# Fitting a nanobody to CHCHD7

The only tryptophan in human CHCHD7 lies on a helix, in a surface that mixes hydrophobic side chains with arginines and asparagines. That surface is the target site for the nanobody below. All structures and outcomes here come from computation, and none has been checked by experiment.

Target sequence: MPSVTQRLRDPDINPCLSESDASTRCLDENNYDRERCSTYFLRYKNCRRFWNSIVMQRRKNGVKPFMPTAAERDEILRAVGNMPY

Starting nanobody: EVQLVESGGGLVQPGRSLTLSCAASGFTFSSYAMGWYRQAPGKQRELVAAIYSGSTLYADSVKGRFTISRDNAKNSIYLQMNSLRPEDTALYYCAAPEYDWGEYFDELGYDYWGQGTQVTVSS

Computed backbone of the complex, before any changes:
């Protein structure tokens, strides 16, 4: 079975992988000073809020998988026009 | 208000077993990705196990020894810890996200945390 780290790096599973990596990079570069990284954490949280809203919509409409794949997410973001996070 | 309450910790000898419980209130978590984390003194908090729907994930250090499970009727998750070792000594936390997106989260993605239950494995 894949490790916990490998699962969390699967782009079809984690829609906010870039935002998570940016947050981790900020912590690494700033000796884990969380206050200096708050903008990155906020962007990550906003990313999760957005995709949660999409998952809720897909659950309501019976569309599977509930979390869109990476390719489906690209299409959704393209349709929105502006980055929502 | 969302609350997570851990219980079941204690002092045990190496090789023994414990079962941790986490009771959730303030939301229905049946489809949420929930997790157990632990933090030993002087170390960063680390994932132990996570459960989403019928799927489970385990840290390599506990794989084959620990089992996470869920009881939707009791709105609870559990961690069965077998073959306990001194290096399992830590404060164990239950964690849940604010939103259910249908998959596991890194530590930054968990919004609600319990107060923790202490597990001490010592001869």
């Amino acid at each position: 079975m894949p490790s916990v780290t490998q699962r969390l790096r699967d782009p079809d599973i984690n829609p906010c992988l870039s935002e998570s990596d940016a947050s981790t990079r900020c912590l690494d570069e700033n000796n884990y000073d969380r206050e200096r990284c708050s903008t990155y954490f906020l962007r990550y949280k906003n990313c999760r809020r957005f995709w949660n809203s999409i998952v809720m919509q897909r659950r309501k409409n019976g569309v599977k998988p509930f979390m869109p794949t990476a390719a489906e997410r690209d299409e959704i973001l393209r349709a929105v026009g502006n980055m929502p996070y | 208000e969302v609350q997570l309450v851990e219980s079941g910790g204690g002092l045990v000898q190496p090789g023994r077993s414990l079962t941790l419980s986490c009771a959730a209130s303030g939301f229905t978590f049946s489809s949420y990705a929930m997790g157990w984390y632990r933090q030993a003194p002087g170390k960063q908090r680390e994932l132990v196990a996570a459960i989403y729907s019928g799927s489970t994930l385990y840290a390599d250090s506990v794989k084959g020894r620990f089992t996470i499970s869920r009881d939707n009727a009791k709105n609870s998750i559990y961690l069965q810890m077998n073959s306990l070792r001194p290096e399992d000594t830590a404060l164990y936390y239950c964690a849940a996200p604010e939103y259910d997106w249908g998959e596991y989260f890194d530590e930054l993605g968990y919004d609600y945390w319990g107060q923790g239950t202490q597990v001490t494995v010592s001869s």

Residues are numbered sequentially along each chain, without an antibody numbering scheme. Each mutant is compared with the parent sequence, meaning the best design so far.

## 1. E103V

With E103V in CDR3, the nanobody is predicted to bind more tightly. The starting design has no reliable pose, whereas Val103 rests against target Leu8 and forms a backbone hydrogen bond to target Asn14. A small, uncharged side chain probably suits the leucine better than a carboxylate does. This mutant becomes the parent sequence.

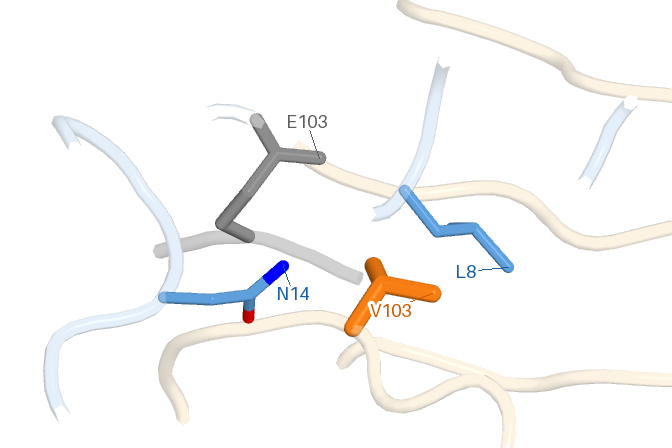
E103V beside target Leu8 and Asn14, with the old binder overlaid on the new pose, the old side chain gray, the new one orange and target residues blue. In every panel, a dashed line is a polar contact in that particular model; the text goes by what most predictions agree on, which may be fewer bonds.

## 2. A50V and V103T

Combining A50V in CDR2 with V103T leaves the ranking about the same. Neither residue at binder position 50 makes steady contact. Thr103 only grazes target Leu8 and loses the backbone bond to Asn14, at no evident net cost. The parent sequence stays.

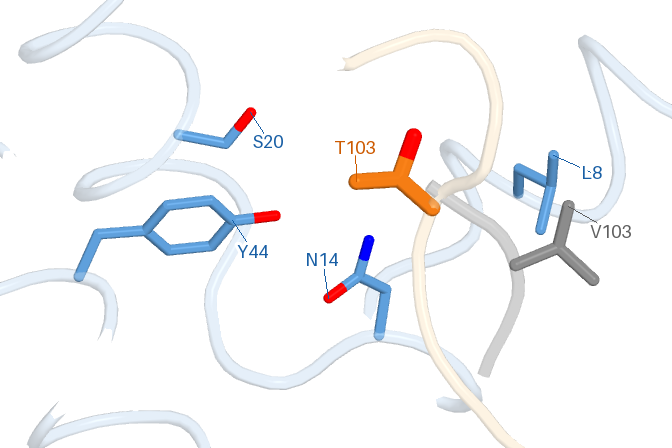
V103T with target Leu8, Asn14, Ser20 and Tyr44.

## 3. V103T and E107W

The CDR3 pair V103T and E107W scores below the parent sequence and is dropped. Thr103 gives up valine's contacts for a light touch on target Ile13. Trp107 lies against target Leu27, replacing glutamate's salt bridge to target Arg34. Since mutant 2 tolerates threonine, the lost charge pair is the likelier cause.

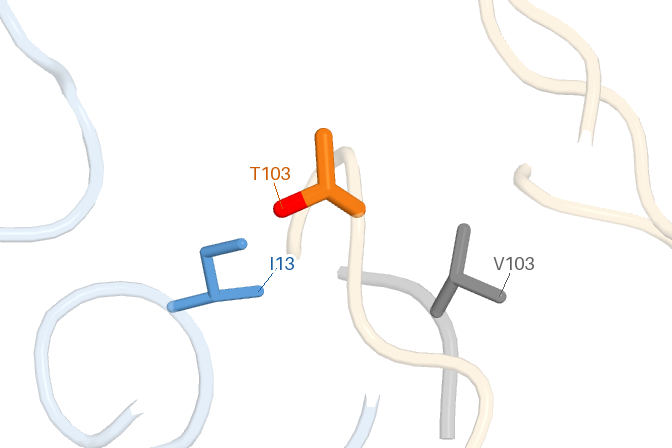
V103T near target Ile13, with the old binder overlaid on the new pose.

## 4. S55D and V103T

S55D in CDR2, together with V103T, ranks about level with the parent sequence. Asp55 forms a salt bridge to target Arg7, while Thr103 leaves target Leu8 and Asn14 for Ile13. Binder Phe105 and Asp106 gain packing against target Arg48 and Tyr44, respectively. Gains and losses may cancel, and neither substitution is kept.

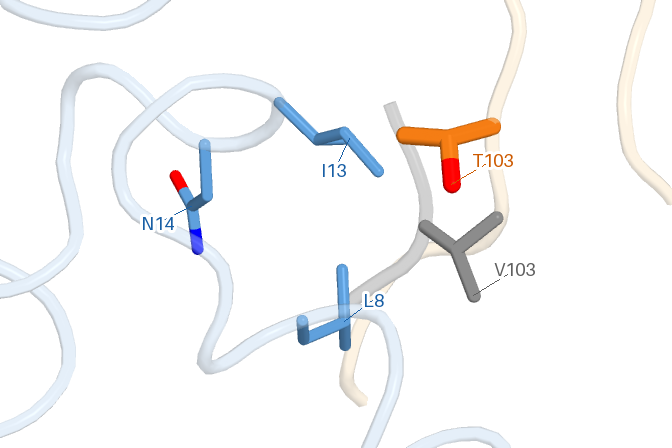
V103T with target Leu8, Ile13 and Asn14.

## 5. F105Y

F105Y in CDR3 makes little difference to predicted binding. The ring, now bearing a hydroxyl, still meets target Leu8 and also reaches Thr5. The pose shifts, adding contacts with target Val4, Asn14 and Tyr44, but binder Asp100 loses its salt bridge to target Arg59, and binder Trp101 its packing against target Asn52. The parent sequence is retained.

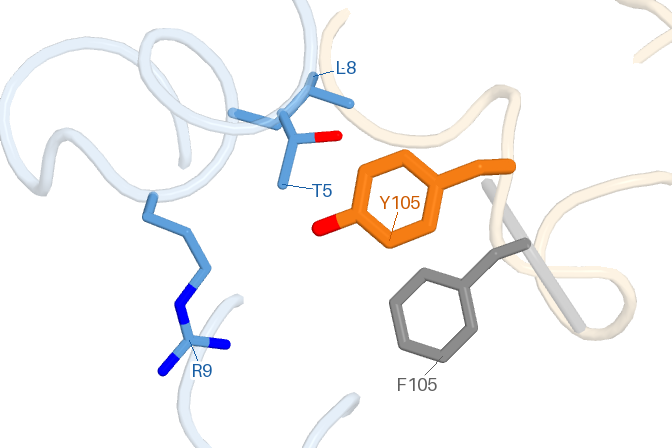
F105Y with target Thr5, Leu8 and Arg9, the old binder overlaid on the new pose.

## 6. A96K, G102P and F105L

The CDR3 substitutions A96K, G102P and F105L together rank higher. Pro102 packs against target Ile13, which glycine only brushes, and its ring may also stiffen the loop. Leu105 preserves the hydrophobic contact with target Leu8, while position 96 has no steady partner before or after. Proline offers the most visible explanation, but its effect is not isolated. All three are carried forward.

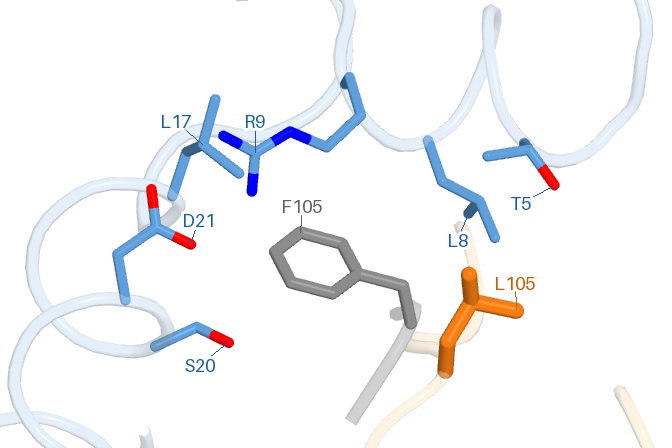
F105L with target Thr5, Leu8, Arg9, Leu17, Ser20 and Asp21.

## 7. V103T

On its own, V103T scores about the same as the new parent sequence. The side chain moves from target Leu8 to Arg48, while binder Tyr52 and Tyr104 take up packing against that leucine, with Tyr52 also meeting target Val4. Threonine resembles valine in shape, and other residues appear to compensate for its move. Val103 remains.

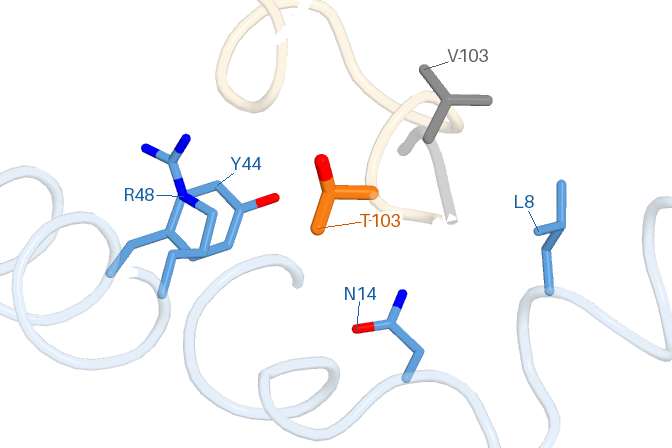
V103T with target Leu8, Asn14, Tyr44 and Arg48.

## 8. Y99W, D100W, P102Y, V103R and E107Q

Rewriting CDR3 with Y99W, D100W, P102Y, V103R and E107Q gives a mutant that ranks far lower and is discarded. No dependable pose remains. In the parent sequence, Tyr99 lies against target Arg48, Arg49 and Asn52, Asp100 pairs with target Arg59, and Pro102 and Val103 cover target Ile13 and Leu8. Added bulk and a more positive loop plausibly suit this arginine-rich surface poorly, though no single substitution can be blamed.

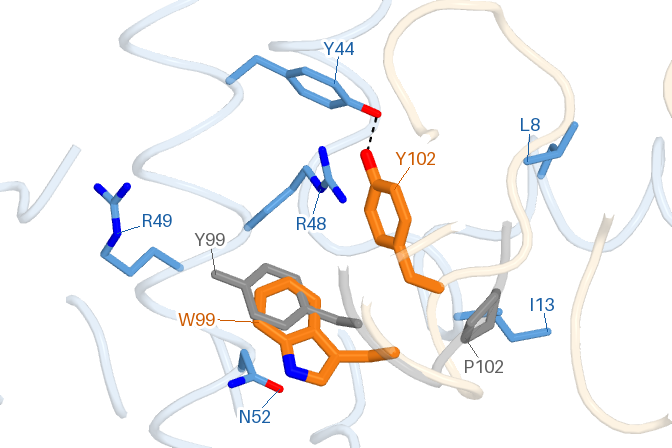
Y99W and P102Y with target Leu8, Ile13, Tyr44, Arg48, Arg49 and Asn52.

## 9. T56F, W101M, P102M, Y104V and D111Q

The ranking hardly moves when T56F in CDR2 joins W101M, P102M, Y104V and D111Q in CDR3. In a shifted pose, Met102 takes over Trp101's packing against target Pro15, Arg48, Asn52 and Met67, while Met101 meets target Val55 and Phe66. Val104 loses most of tyrosine's contact, and Gln111 loses the salt bridge to target Arg48. New packing by binder Leu57 on target Val4, Thr5 and Leu8 may offset these losses. The parent sequence stands.

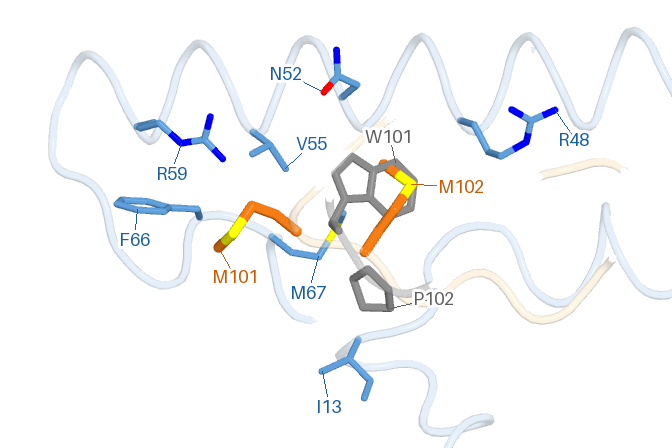
W101M and P102M with target Ile13, Arg48, Asn52, Val55, Arg59, Phe66 and Met67.

## 10. Y52E, P102G, V103T, L105F and Y110M

Y52E in CDR2, with P102G, V103T, L105F and Y110M in CDR3, scores above the parent sequence. Glu52 forms a salt bridge to target Arg7, where tyrosine has no steady contact. Thr103 keeps the packing against target Leu8 and adds hydrogen bonds to Asn14 and the backbone of Arg7. Elsewhere, binder Tyr104 gains packing and a hydrogen bond at target Cys16, and binder Leu57 meets target Val4.

Positions 102 and 105 revert to their starting residues, loosening the contact with target Ile13 but preserving that with Leu8. Position 110 still has no steady partner. Because V103T alone is neutral, the gain probably comes from Glu52 or from the combination. All five are carried forward.

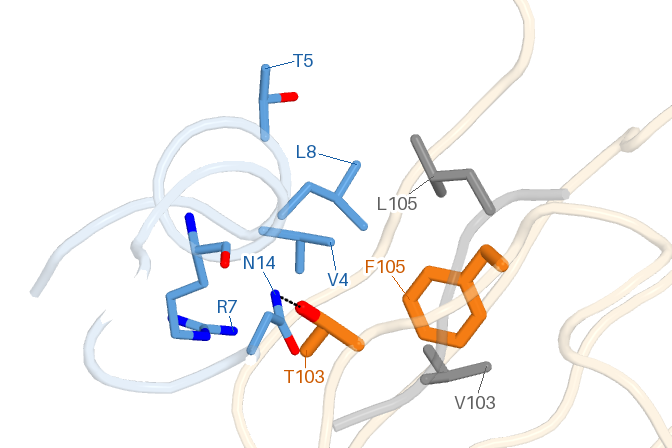
V103T and L105F with target Val4, Thr5, Arg7, Leu8 and Asn14.

## 11. A33Y, A50M and E52S

A mutant carrying A33Y in CDR1 and A50M and E52S in CDR2 is predicted to bind far more weakly. Ser52 loses the salt bridge to target Arg7, and neither enlarged side chain finds a partner. As the pose shifts, binder Ser55 also loses its hydrogen bond to that arginine, and binder Asp100 separates from target Arg59. New contacts, including a salt bridge from binder Glu98 to target Lys45, apparently cannot compensate. The mutant is set aside.

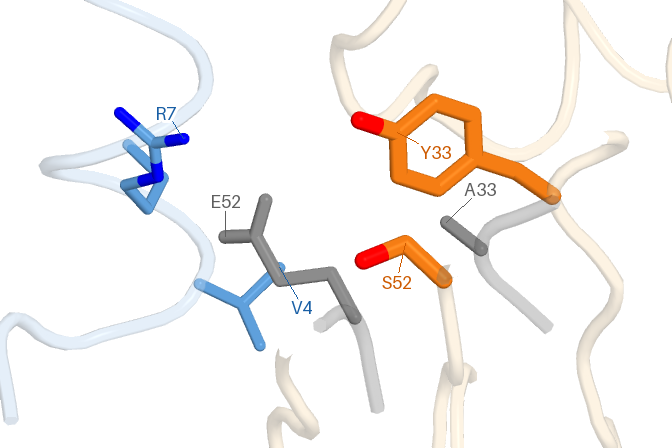
E52S and A33Y with target Val4 and Arg7.

## 12. Y104L, E107Q and G109M

Together, Y104L, E107Q and G109M in CDR3 score far below the parent sequence, which is kept. Tyr104 fits against target Asn14, Cys16, Tyr44 and Arg48 and hydrogen-bonds to the Cys16 backbone; leucine, lacking both ring and hydroxyl, merely skims target Arg7. Neutral Gln107 forfeits the salt bridge to target Arg34. These losses seem to outweigh the firmer contacts of Met109 with target Tyr44 and Arg48.

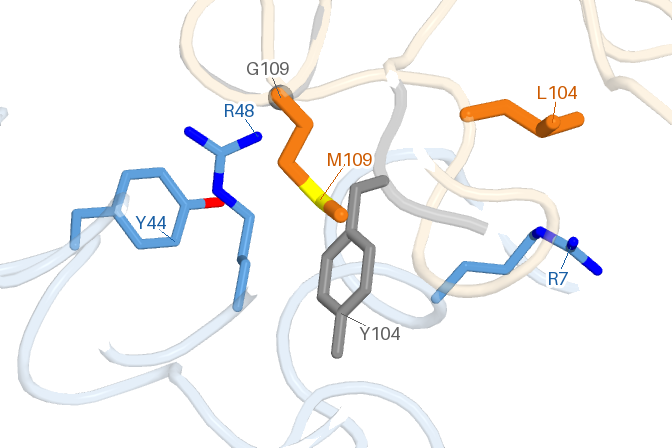
Y104L and G109M with target Arg7, Tyr44 and Arg48, the old binder overlaid on the new pose.

## 13. A50L, E52S and F105W

Predicted binding is much weaker with A50L, E52S and F105W, and none is retained. The salt bridge to target Arg7 disappears again, Leu50 makes no steady contact, and the larger Trp105 leaves target Leu8 for Asn14 and Arg48. Binder Asp100, Trp101 and Thr103 each lose a polar contact, suggesting that the disturbance spreads along CDR3.

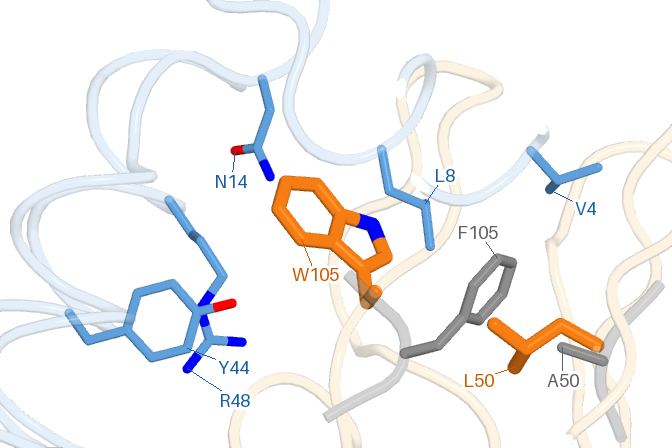
F105W and A50L with target Val4, Leu8, Asn14, Tyr44 and Arg48.

## 14. A33Y, A50L and E52S

The combination of A33Y, A50L and E52S ranks far lower and is not kept. Tyr33 now packs against target Leu8, which Leu50 touches lightly, but Ser52 cannot replace the charge pair with target Arg7. Binder Thr103 loses its bonds to target Asn14, and binder Trp101 leaves target Trp51. E52S is common to mutants 11, 13 and 14, which implicates the salt bridge, although each also enlarges position 50.

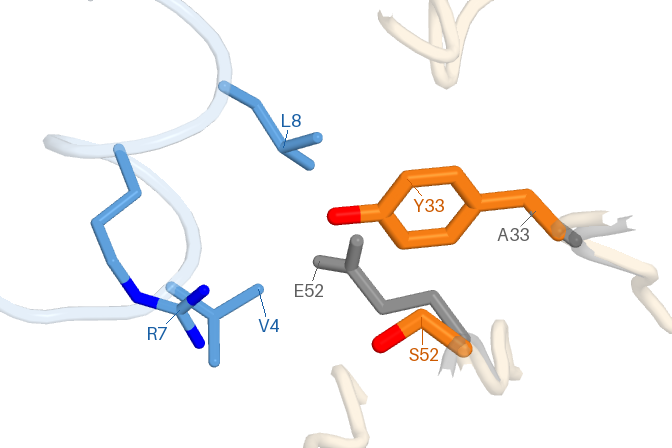
E52S and A33Y with target Val4, Arg7 and Leu8.

## The resulting design

Mutant 10 is the best overall and ranks far higher than the start, with moderate confidence in its predicted interface. Its net substitutions are Y52E, A96K, E103T and Y110M.

Final nanobody: EVQLVESGGGLVQPGRSLTLSCAASGFTFSSYAMGWYRQAPGKQRELVAAIESGSTLYADSVKGRFTISRDNAKNSIYLQMNSLRPEDTALYYCAKPEYDWGTYFDELGMDYWGQGTQVTVSS

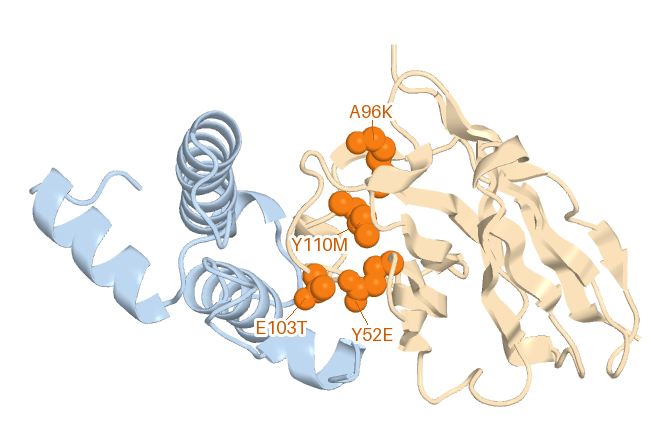
The final complex, with the target pale blue, the binder pale orange and side chains that differ from the start as orange spheres.

## What CHCHD7 asks of a binder

The predictions favor acidic side chains facing the target's arginines: binder Glu52, Asp100, Glu107 and Asp111 pair with Arg7, Arg59, Arg34 and Arg48, respectively. Large aromatic or hydrophobic residues supply the packing. Binder Tyr99 and Trp101 cover the region around target Asn52, while binder Tyr104 and Leu108 meet target Tyr44, to which binder Asp106 also hydrogen-bonds. Beside target Leu8, the models favor a small, branched valine or threonine at binder position 103 and accept phenylalanine, leucine or tyrosine at 105.

The predictions argue against a charge at 103, replacing Glu52 with serine, removing Glu107, or crowding CDR3 with several bulky residues at once. Most of these cautions rest on combined substitutions, and context matters: a smaller residue at 104 is tolerated in one rearranged pose but accompanies a large drop in another mutant. On balance, the models favor preserving the charge pairs over trading them for extra hydrophobic contact.